Sequence changes in a nanobody designed against a cyanobacterial Hpt domain-containing protein

Target, an Hpt domain-containing protein from Cyanophyceae (possibly one domain of it): MGNCESMTSPIDWDYLAALSGGDREFEMELLQTFVEDAQERLQTLANAVNQGNIEQIKRDAHHLKGASGNVGITAMQTIAAQLEQSTTPQTLAQAKALVEELQRLFATVASEVSA

Starting nanobody, numbered sequentially along the chain: QVQLQESGGGLVQAGGSLRLSCAASGSISNIFVAGWYRQAPGKEREFVAGILIVGRTKYADSVKGRFTISRDNAKNTVYLQMNSLKPEDTAVYYCAVSEHISSRSRWRNEDEYDYWGQGTQVTVSS

Backbone model:
């Protein structure tokens, strides 16, 4: 049996089913829209961290928090919330680590959506 | 705090066209659903058009085929293209948005919308 953590999907399919009323096509449309949006937003977020632009980091994190929550991706929502709440000029190294974790989770989500 | 700014209203002759814009600013994460409502003097506010983040649209029967709702997610802006305008379209038009919806079947319901614009007057002369 493999590692349970490696088999856990970041996507809350029960949440999506409740939102959609069981319309699988609608669920996939939501997820595809999220992937396109988050891909762009993660790029601007990474740039903002490299520039030390705290205000932009918080704006991008706020966006990702809302977008992730709307489609039931709680792990990304949680990290985005932490990034929005805790980032200061003194915590940029931590912000960079959080962005890297967001990118890793996003890659998993994007892979599942394209499968 | 989210603010909505409508623009594009005005006076136009019957048969003419107008394009309304609604720009969202402030602490909005994204627009999950947007709608246009209108209210003529002495009447109840009524749904005109709505659009979900995925691009699915819905229209009131009275405007279907003449009005088109669209959105630019990068600019957090929603548009209403109004063609073949009639005097009956005269009203104050309101933009409404929400960052969430309880289910996709409720997007015509006013109580699903968290933020509302101040309104823009559209007057169609005969």
């Amino acid at each position: 049996m493999g590692n349970c953590e490696s088999m856990t999907s970041p996507i809350d399919w029960d949440y999506l089913a409740a939102l959609s009323g069981g319309d699988r096509e609608f669920e996939m449309e939501l997820l595809q829209t999220f992937v396109e949006d988050a891909q762009e937003r993660l790029q601007t977020l990474a740039n903002a961290v490299n520039q030390g632009n705290i205000e932009q980091i918080k704006r991008d994190a706020h966006h990702l928090k809302g977008a992730s929550g709307n489609v039931g991706i709680t792990a990304m929502q949680t990290i985005a919330a932490q990034l929005e709440q805790s980032t200061t000029p003194q915590t940029l190294a931590q912000a960079k680590a959080l962005v890297e974790e967001l990118q890793r989770l996003f890659a998993t989500v994007a892979s599942e959506v394209s499968a | 705090q989210v603010q909505l700014q409508e623009s594009g209203g005005g006076l136009v002759q019957a048969g003419g066209s107008l394009r309304l814009s609604c720009a969202a600013s402030g602490s909005i994460s994204n627009i999950f659903v947007a709608g246009w409502y209108r209210q003529a003097p002495g009447k109840e506010r009524e749904f005109v058009a709505g659009i979900l983040i995925v691009g699915r649209t819905k229209y009131a029967d009275s405007v279907k085929g003449r009005f088109t709702i669209s959105r630019d997610n990068a600019k957090n802006t929603v548009y209403l293209q109004m063609n073949s305008l009639k005097p009956e379209d005269t009203a104050v038009y309101y933009c409404a948005v929400s960052e969430h919806i309880s289910s996709r079947s409720r997007w015509r319901n006013e109580d699903e919308y968290d933020y509302w614009g101040q309104g823009t007057q559209v007057t169609v002369s005969s």

All structures and binding outcomes here come from prediction, and none has been measured.

1. With S27Y, predicted affinity goes up. In the binder's CDR1, Ser27 only grazes the target's His62, whereas Tyr27 packs against His62 and Glu84 and forms a backbone hydrogen bond to His62. The larger side chain probably helps by covering helical surface that serine cannot reach. Elsewhere, the binder's Asn30 gains a hydrogen bond to the target's His63, and its Ile53 loses contact with the target's Thr33. This candidate becomes the parent sequence.

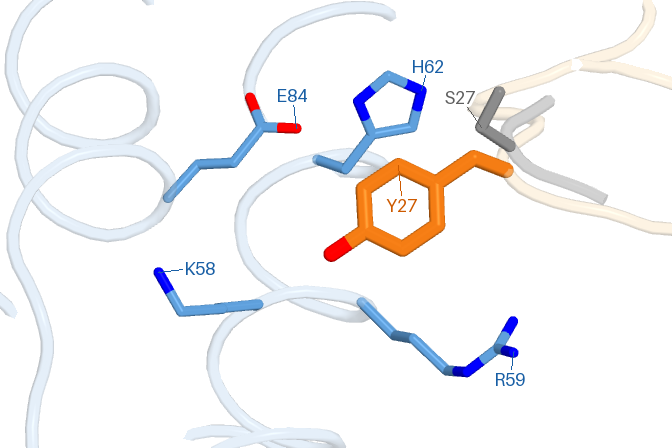
S27Y beside the target's Lys58, Arg59, His62 and Glu84, with the old side chain gray, the new one orange and target residues blue. Each close-up shows one of several predicted models, with close polar atoms joined by dashes; some don't hold up in repeat predictions, and the text doesn't count them.

2. As far as binding the target goes, V54I/S102G is predicted to be detrimental. In CDR2, Ile54 lies against the same target residues as Val54 (Phe26, Glu29 and Leu30), so its extra carbon finds no new partner. In CDR3, Gly102 gives up the serine's marginal contact with the target's Leu19. The binder's Ile101 gains contacts with Leu19 and Asn70, but its Arg104 loses a backbone hydrogen bond to Leu19 and its packing on Asp23. Glycine may loosen the loop, although the two changes cannot be separated. Neither is kept.

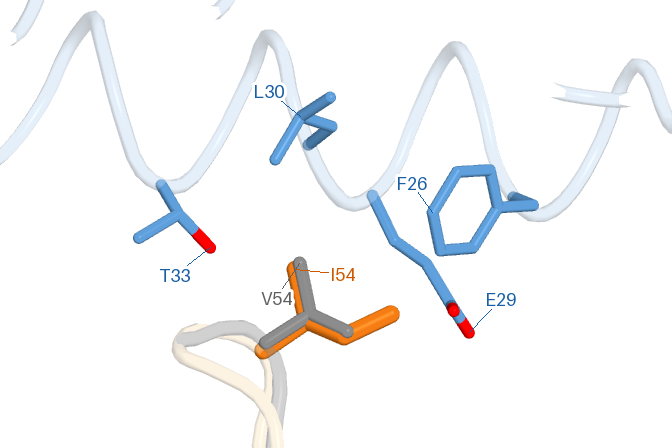
V54I with the target's Phe26, Glu29, Leu30 and Thr33.

3. Following R56S/E99Y, the binder is predicted to bind far less tightly, and no reliable pose emerges. In the parent sequence, Arg56 of CDR2 forms salt bridges with the target's Asp23 and Glu29 and rests on Phe26, while Glu99 of CDR3 makes a backbone hydrogen bond to the target's Asn70. Serine has neither the charge nor the reach to serve the acidic residues. That is a plausible cause, but the bulky Tyr99 may also contribute. The parent sequence stands.

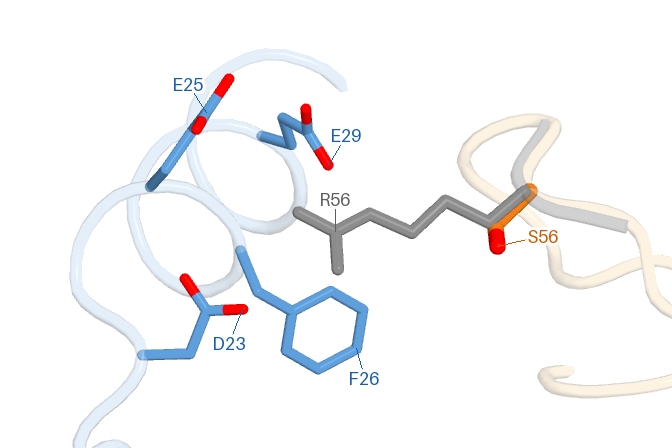
R56S, laid onto the parent's pose, near the target's Asp23, Glu25, Phe26 and Glu29.

4. For L52I, predicted affinity goes down. Both residues at this CDR2 position pack against the target's Phe26. However, the binder's Arg104 loses its contacts with Phe26 and Asp23, including the salt bridge, while its Ile101 gains packing on the target's Leu19. Isoleucine branches closer to the backbone than leucine, which may disturb how CDR2 and CDR3 share the Phe26 ring. Leu52 is retained.

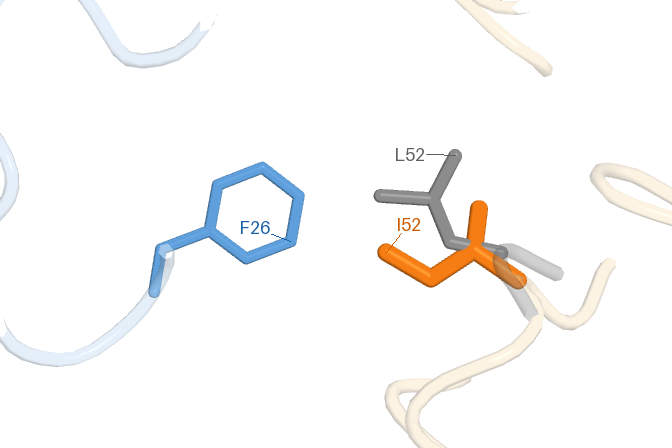
L52I next to the target's Phe26.

5. In terms of target binding, S29D/L52G is predicted to be strongly detrimental, and the model cannot place the binder with confidence. Ser29 in the parent's CDR1 packs against the target's His62 and makes a backbone hydrogen bond to His63. Aspartate brings a charge close to this helix, where it may be hard to accommodate, and Gly52 removes the side chain that meets the target's Phe26. Either could account for the result, and both are dropped.

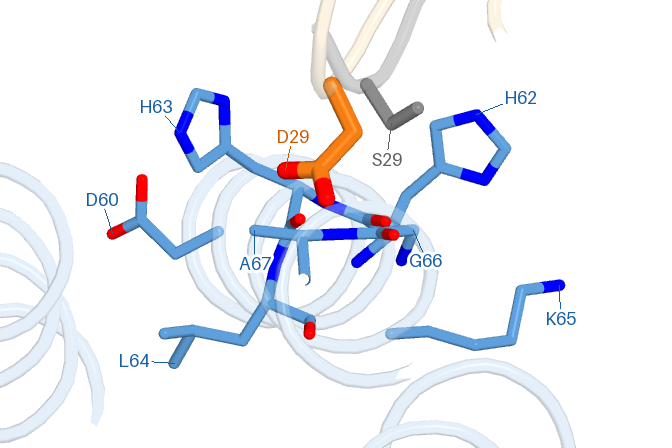
S29D, laid onto the parent's pose, beside the target stretch that includes His62, His63, Gly66 and Ala67.

6. After S29L/S102N, the binder is expected to hold the target less tightly. Leu29 keeps none of the serine's steady contacts with the target's His62 and His63, and Asn102 makes no lasting contact either. The binder's Tyr27 gains a hydrogen bond to His62, but its Arg104 loses the backbone bond to the target's Leu19 and its packing on Ser20. Leucine may be too large to sit close to the helix, though its effect is not isolated. The parent sequence is unchanged.

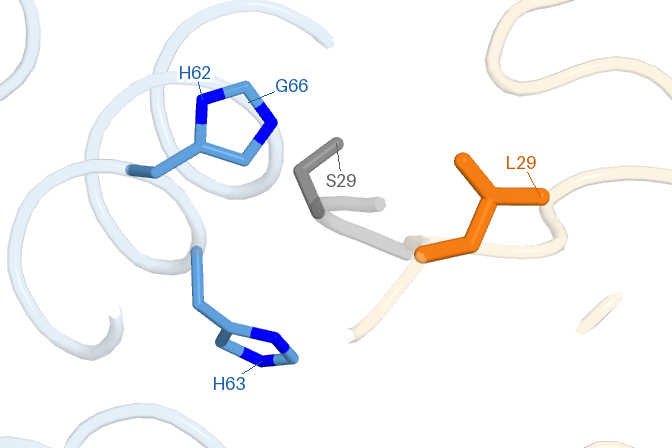
S29L with the target's His62, His63 and Gly66.

7. With R56G, predicted affinity falls sharply, and no credible pose remains. This single change removes the salt bridges to the target's Asp23 and Glu29 together with the packing on Phe26. Arginine appears suited to the site because its long chain can lie on the aromatic ring while its charged tip meets the carboxylates. Added flexibility from glycine may play a part, but the loss of arginine would also explain candidate 3. Arg56 stays.

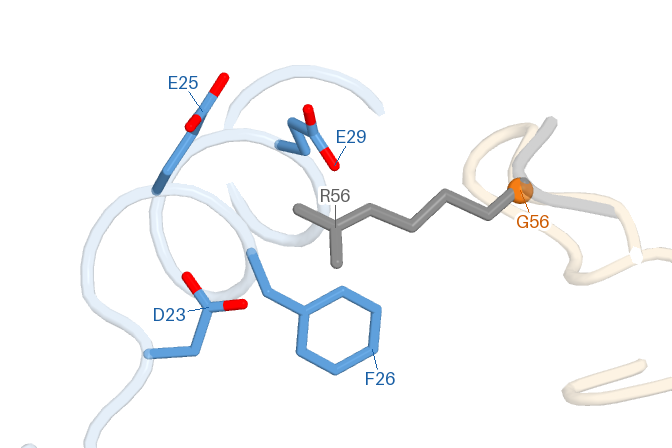
R56G, laid onto the parent's pose, near the target's Asp23, Glu25, Phe26 and Glu29.

8. As far as binding goes, Y27M/N30L is predicted to be beneficial. Met27 keeps the packing on the target's His62 and adds Arg59, giving up the tyrosine's Glu84 contact and backbone bond. The binder's Leu30 replaces the asparagine's hydrogen bond to His63 with packing across the target's Asp37, His63 and Ala67. Its neighbor Ser29 trades its earlier contacts for hydrogen bonds to the backbone of His63 and Ala67, and the binder's Phe32 reaches the target's Val71. In CDR3, Arg104 loses its backbone bond to Leu19. The two nonpolar side chains seem to seat CDR1 better, although neither can be credited alone. Both enter the parent sequence.

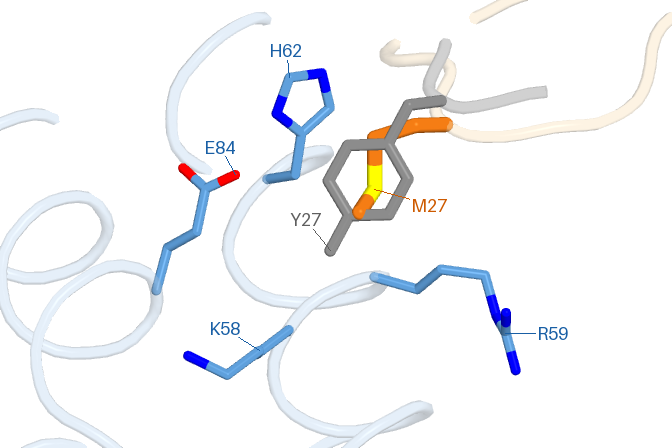
Y27M with the target's Lys58, Arg59, His62 and Glu84.

9. Following I28N/V54F, the binder is predicted to bind much more weakly, with no dependable pose. Ile28 only brushes the target's His62 and His63, so a polar replacement would matter, if at all, mainly through the shape of CDR1. Val54 fits against the target's Phe26, Glu29 and Leu30, where a phenyl ring may lack room. Neither change is carried forward.

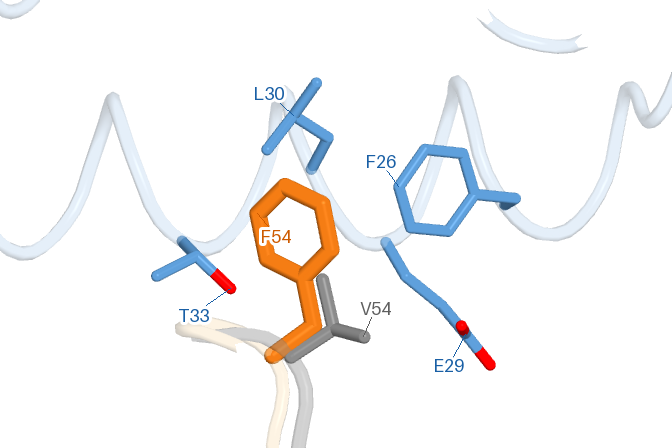
V54F, laid onto the parent's pose, among the target's Phe26, Glu29, Leu30 and Thr33.

10. For L30N/V54F, predicted affinity drops steeply, and the binder again has no well-defined placement. The reversion removes the leucine that covers the target's Asp37, His63 and Ala67, but Asn30 was compatible with a defined pose in earlier designs. Phe54 is common to this candidate and the previous one, so crowding there is the likelier explanation, though it is not tested alone. The parent sequence stands.

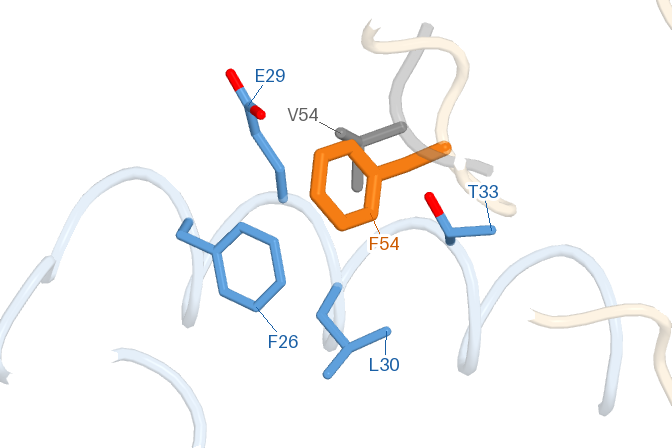
V54F with the target's Phe26, Glu29, Leu30 and Thr33.

11. Where target binding is concerned, S29L/I101S is predicted to be highly detrimental, and no trustworthy pose is found. Leucine lacks the hydroxyl with which Ser29 can bond to the target backbone at His63 and Ala67. In CDR3, Ile101 packs against the target's Leu19 and Phe26, a hydrophobic patch that a small polar serine would cover poorly. Both loops probably lose support, and the candidate is set aside.

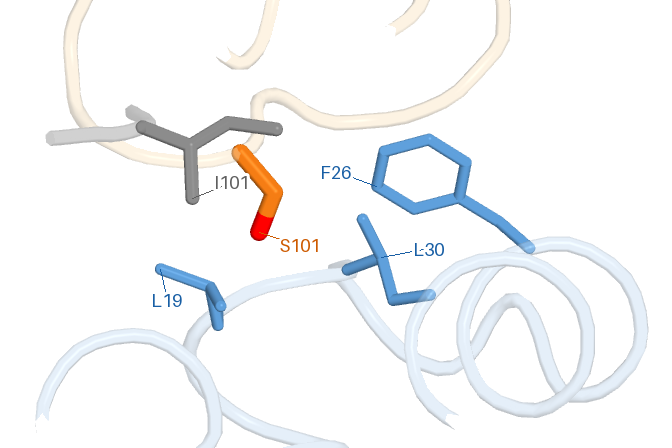
I101S near the target's Leu19, Phe26 and Leu30.

12. After G26P, the binder is expected to bind less tightly. Neither glycine nor proline at this CDR1 position makes steady contact with the target, so the contacts do not explain the result. Proline may restrict a backbone shape that the loop needs. Gly26 is kept.

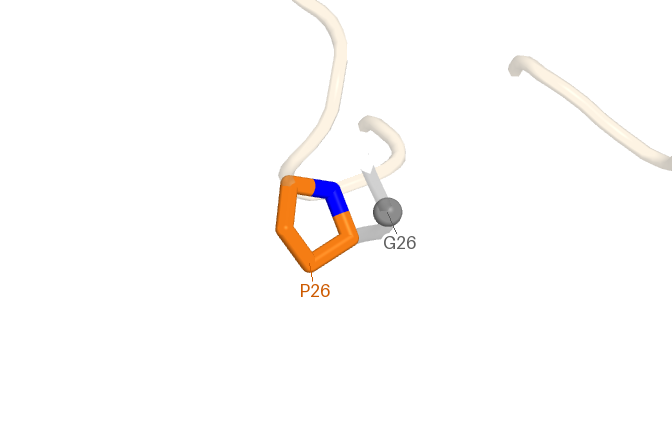
G26P, with no target residue close enough to be drawn.

13. With S29T/F32L, predicted affinity declines. Thr29 packs against the target's His62, His63 and Gly66 and makes a backbone hydrogen bond to His63, but lacks the serine's bonds to the target backbone. Also in CDR1, Phe32 spans the target's Leu30, Ala67, Asn70 and Val71, whereas Leu32 reaches only Asn70. The binder's Ile28 gains a backbone bond to His63, while its Leu30 loses contact with that histidine. Reduced hydrophobic cover and a displaced loop are both plausible causes. Neither change is kept.

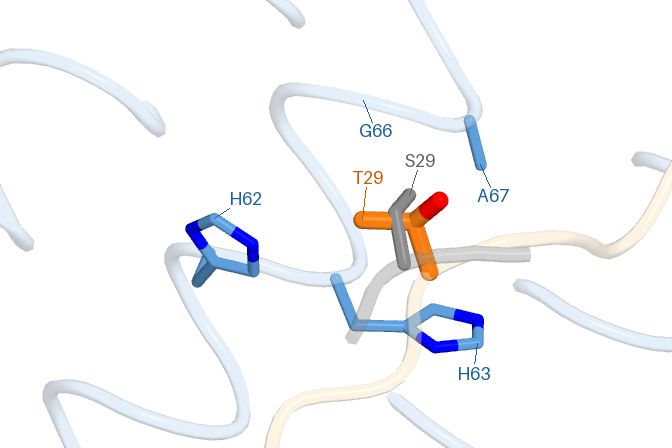
S29T with the target's His62, His63, Gly66 and Ala67.

14. As far as binding the target goes, I28L/R104H is predicted to be beneficial. Arg104 has no steady target contact in the current parent sequence. His104 packs against the target's Ser20 and Phe26 and forms hydrogen bonds to the backbone of Leu19 and Ser20, the former through its own backbone. Leu28, like the isoleucine, only skims the target, but the binder's Gly26 gains a backbone bond to the target's Arg59. Ile101 in CDR3 loses its Phe26 contact. The compact, polar ring plausibly anchors CDR3, although Leu28 may also help by adjusting CDR1. Both changes join the parent sequence.

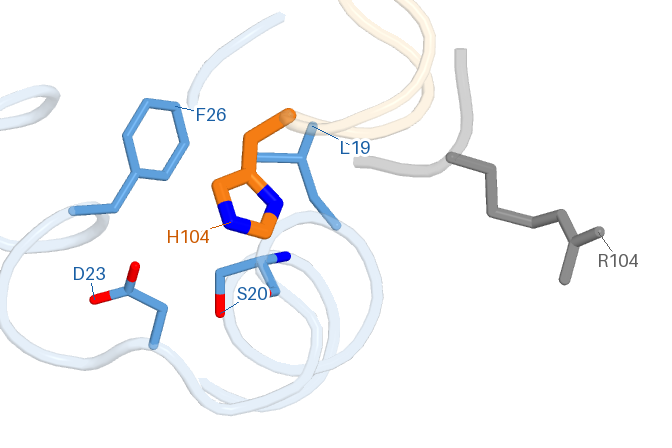
R104H, with the old binder laid onto the new pose, beside the target's Leu19, Ser20, Asp23 and Phe26.

15. Following L30S/R56K, the binder is predicted to bind far less tightly, and its pose shifts. Ser30 bonds to the target's Asn70 in place of the leucine's packing on Asp37, His63 and Ala67. Lys56 keeps the salt bridge to Glu29 but loses Asp23 and Phe26. The binder's Gly26 loses its bond to Arg59, and Ser29 exchanges its bonds to the target backbone for one from its own backbone to His63. New CDR3 contacts, Arg106 with the target's Asp23 and Ile101 with Asn70, do not compensate. Positive charge alone seems insufficient at position 56, though the smaller Ser30 may share the blame. The parent sequence stands.

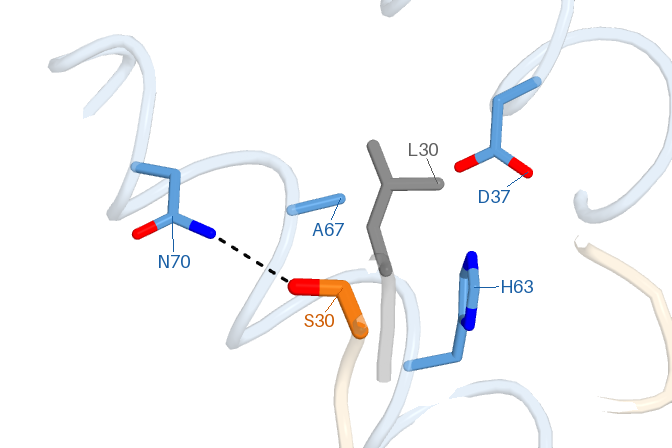
L30S with the target's Asp37, His63, Ala67 and Asn70.

16. For I101Y, predicted affinity goes down. Tyr101 keeps the isoleucine's packing on the target's Leu19 and adds Phe26, so the contacts do not account for the decline. The larger ring may fit awkwardly where the binder's His104 already meets Phe26. Ile101 is retained.

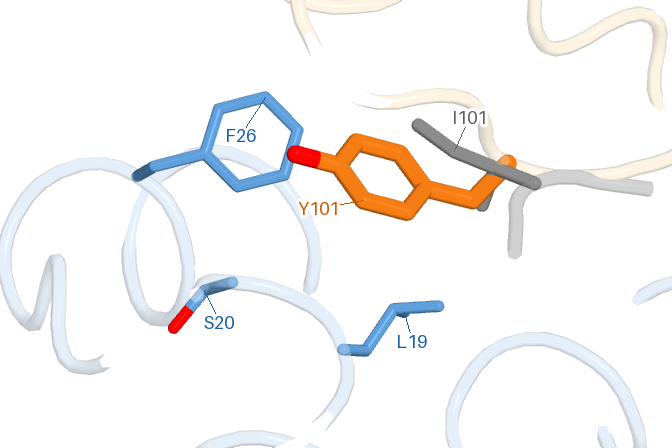
I101Y with the target's Leu19, Ser20 and Phe26.

The best design is candidate 14, which carries S27M/I28L/N30L/R104H relative to the start. It has a confidently modelled interface and is predicted to bind far better than the starting nanobody.

Final sequence: QVQLQESGGGLVQAGGSLRLSCAASGMLSLIFVAGWYRQAPGKEREFVAGILIVGRTKYADSVKGRFTISRDNAKNTVYLQMNSLKPEDTAVYYCAVSEHISSHSRWRNEDEYDYWGQGTQVTVSS

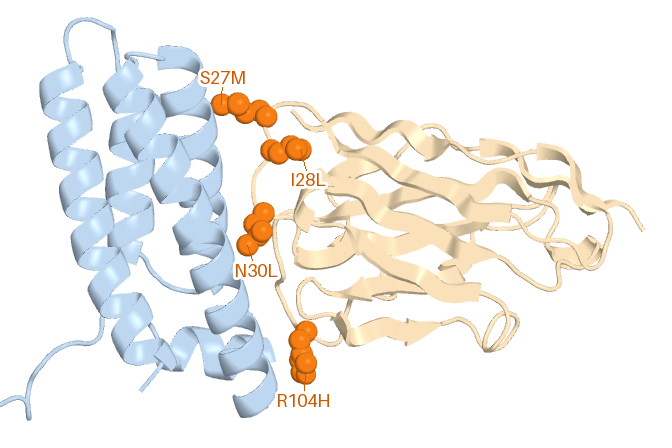
The whole final complex, with the target pale blue, the binder pale orange and side chains that differ from the start as orange spheres.

The predictions favor a binder that pairs with the target's Asp23 and Glu29 while surrounding Phe26 with nonpolar groups. Arg56 serves both purposes and has the clearest support, since every candidate replacing it fares far worse. Around it, the favored binder residues are medium-sized and aliphatic: Leu52 on Phe26, Val54 on Phe26, Glu29 and Leu30, Ile53 on Thr33, and Ile101 on Leu19. His104 adds a compact ring that bonds to the target backbone at Leu19 and Ser20, and the backbone of Glu99 bonds to Asn70.

Along the target helix from Arg59 to Val71, the predictions favor hydrophobic side chains at binder positions 27 and 30, a broad aromatic ring at 32, and a small serine at 29 that can bond to the helix backbone. They disfavor proline at 26, isoleucine at 52, tyrosine at 101 and removal of the arginine side chain at 56. On the weaker evidence of paired changes, it is also best to avoid enlarging residues 29 or 54, shrinking residues 30, 32 or 101, and replacing Ser102 with glycine or asparagine.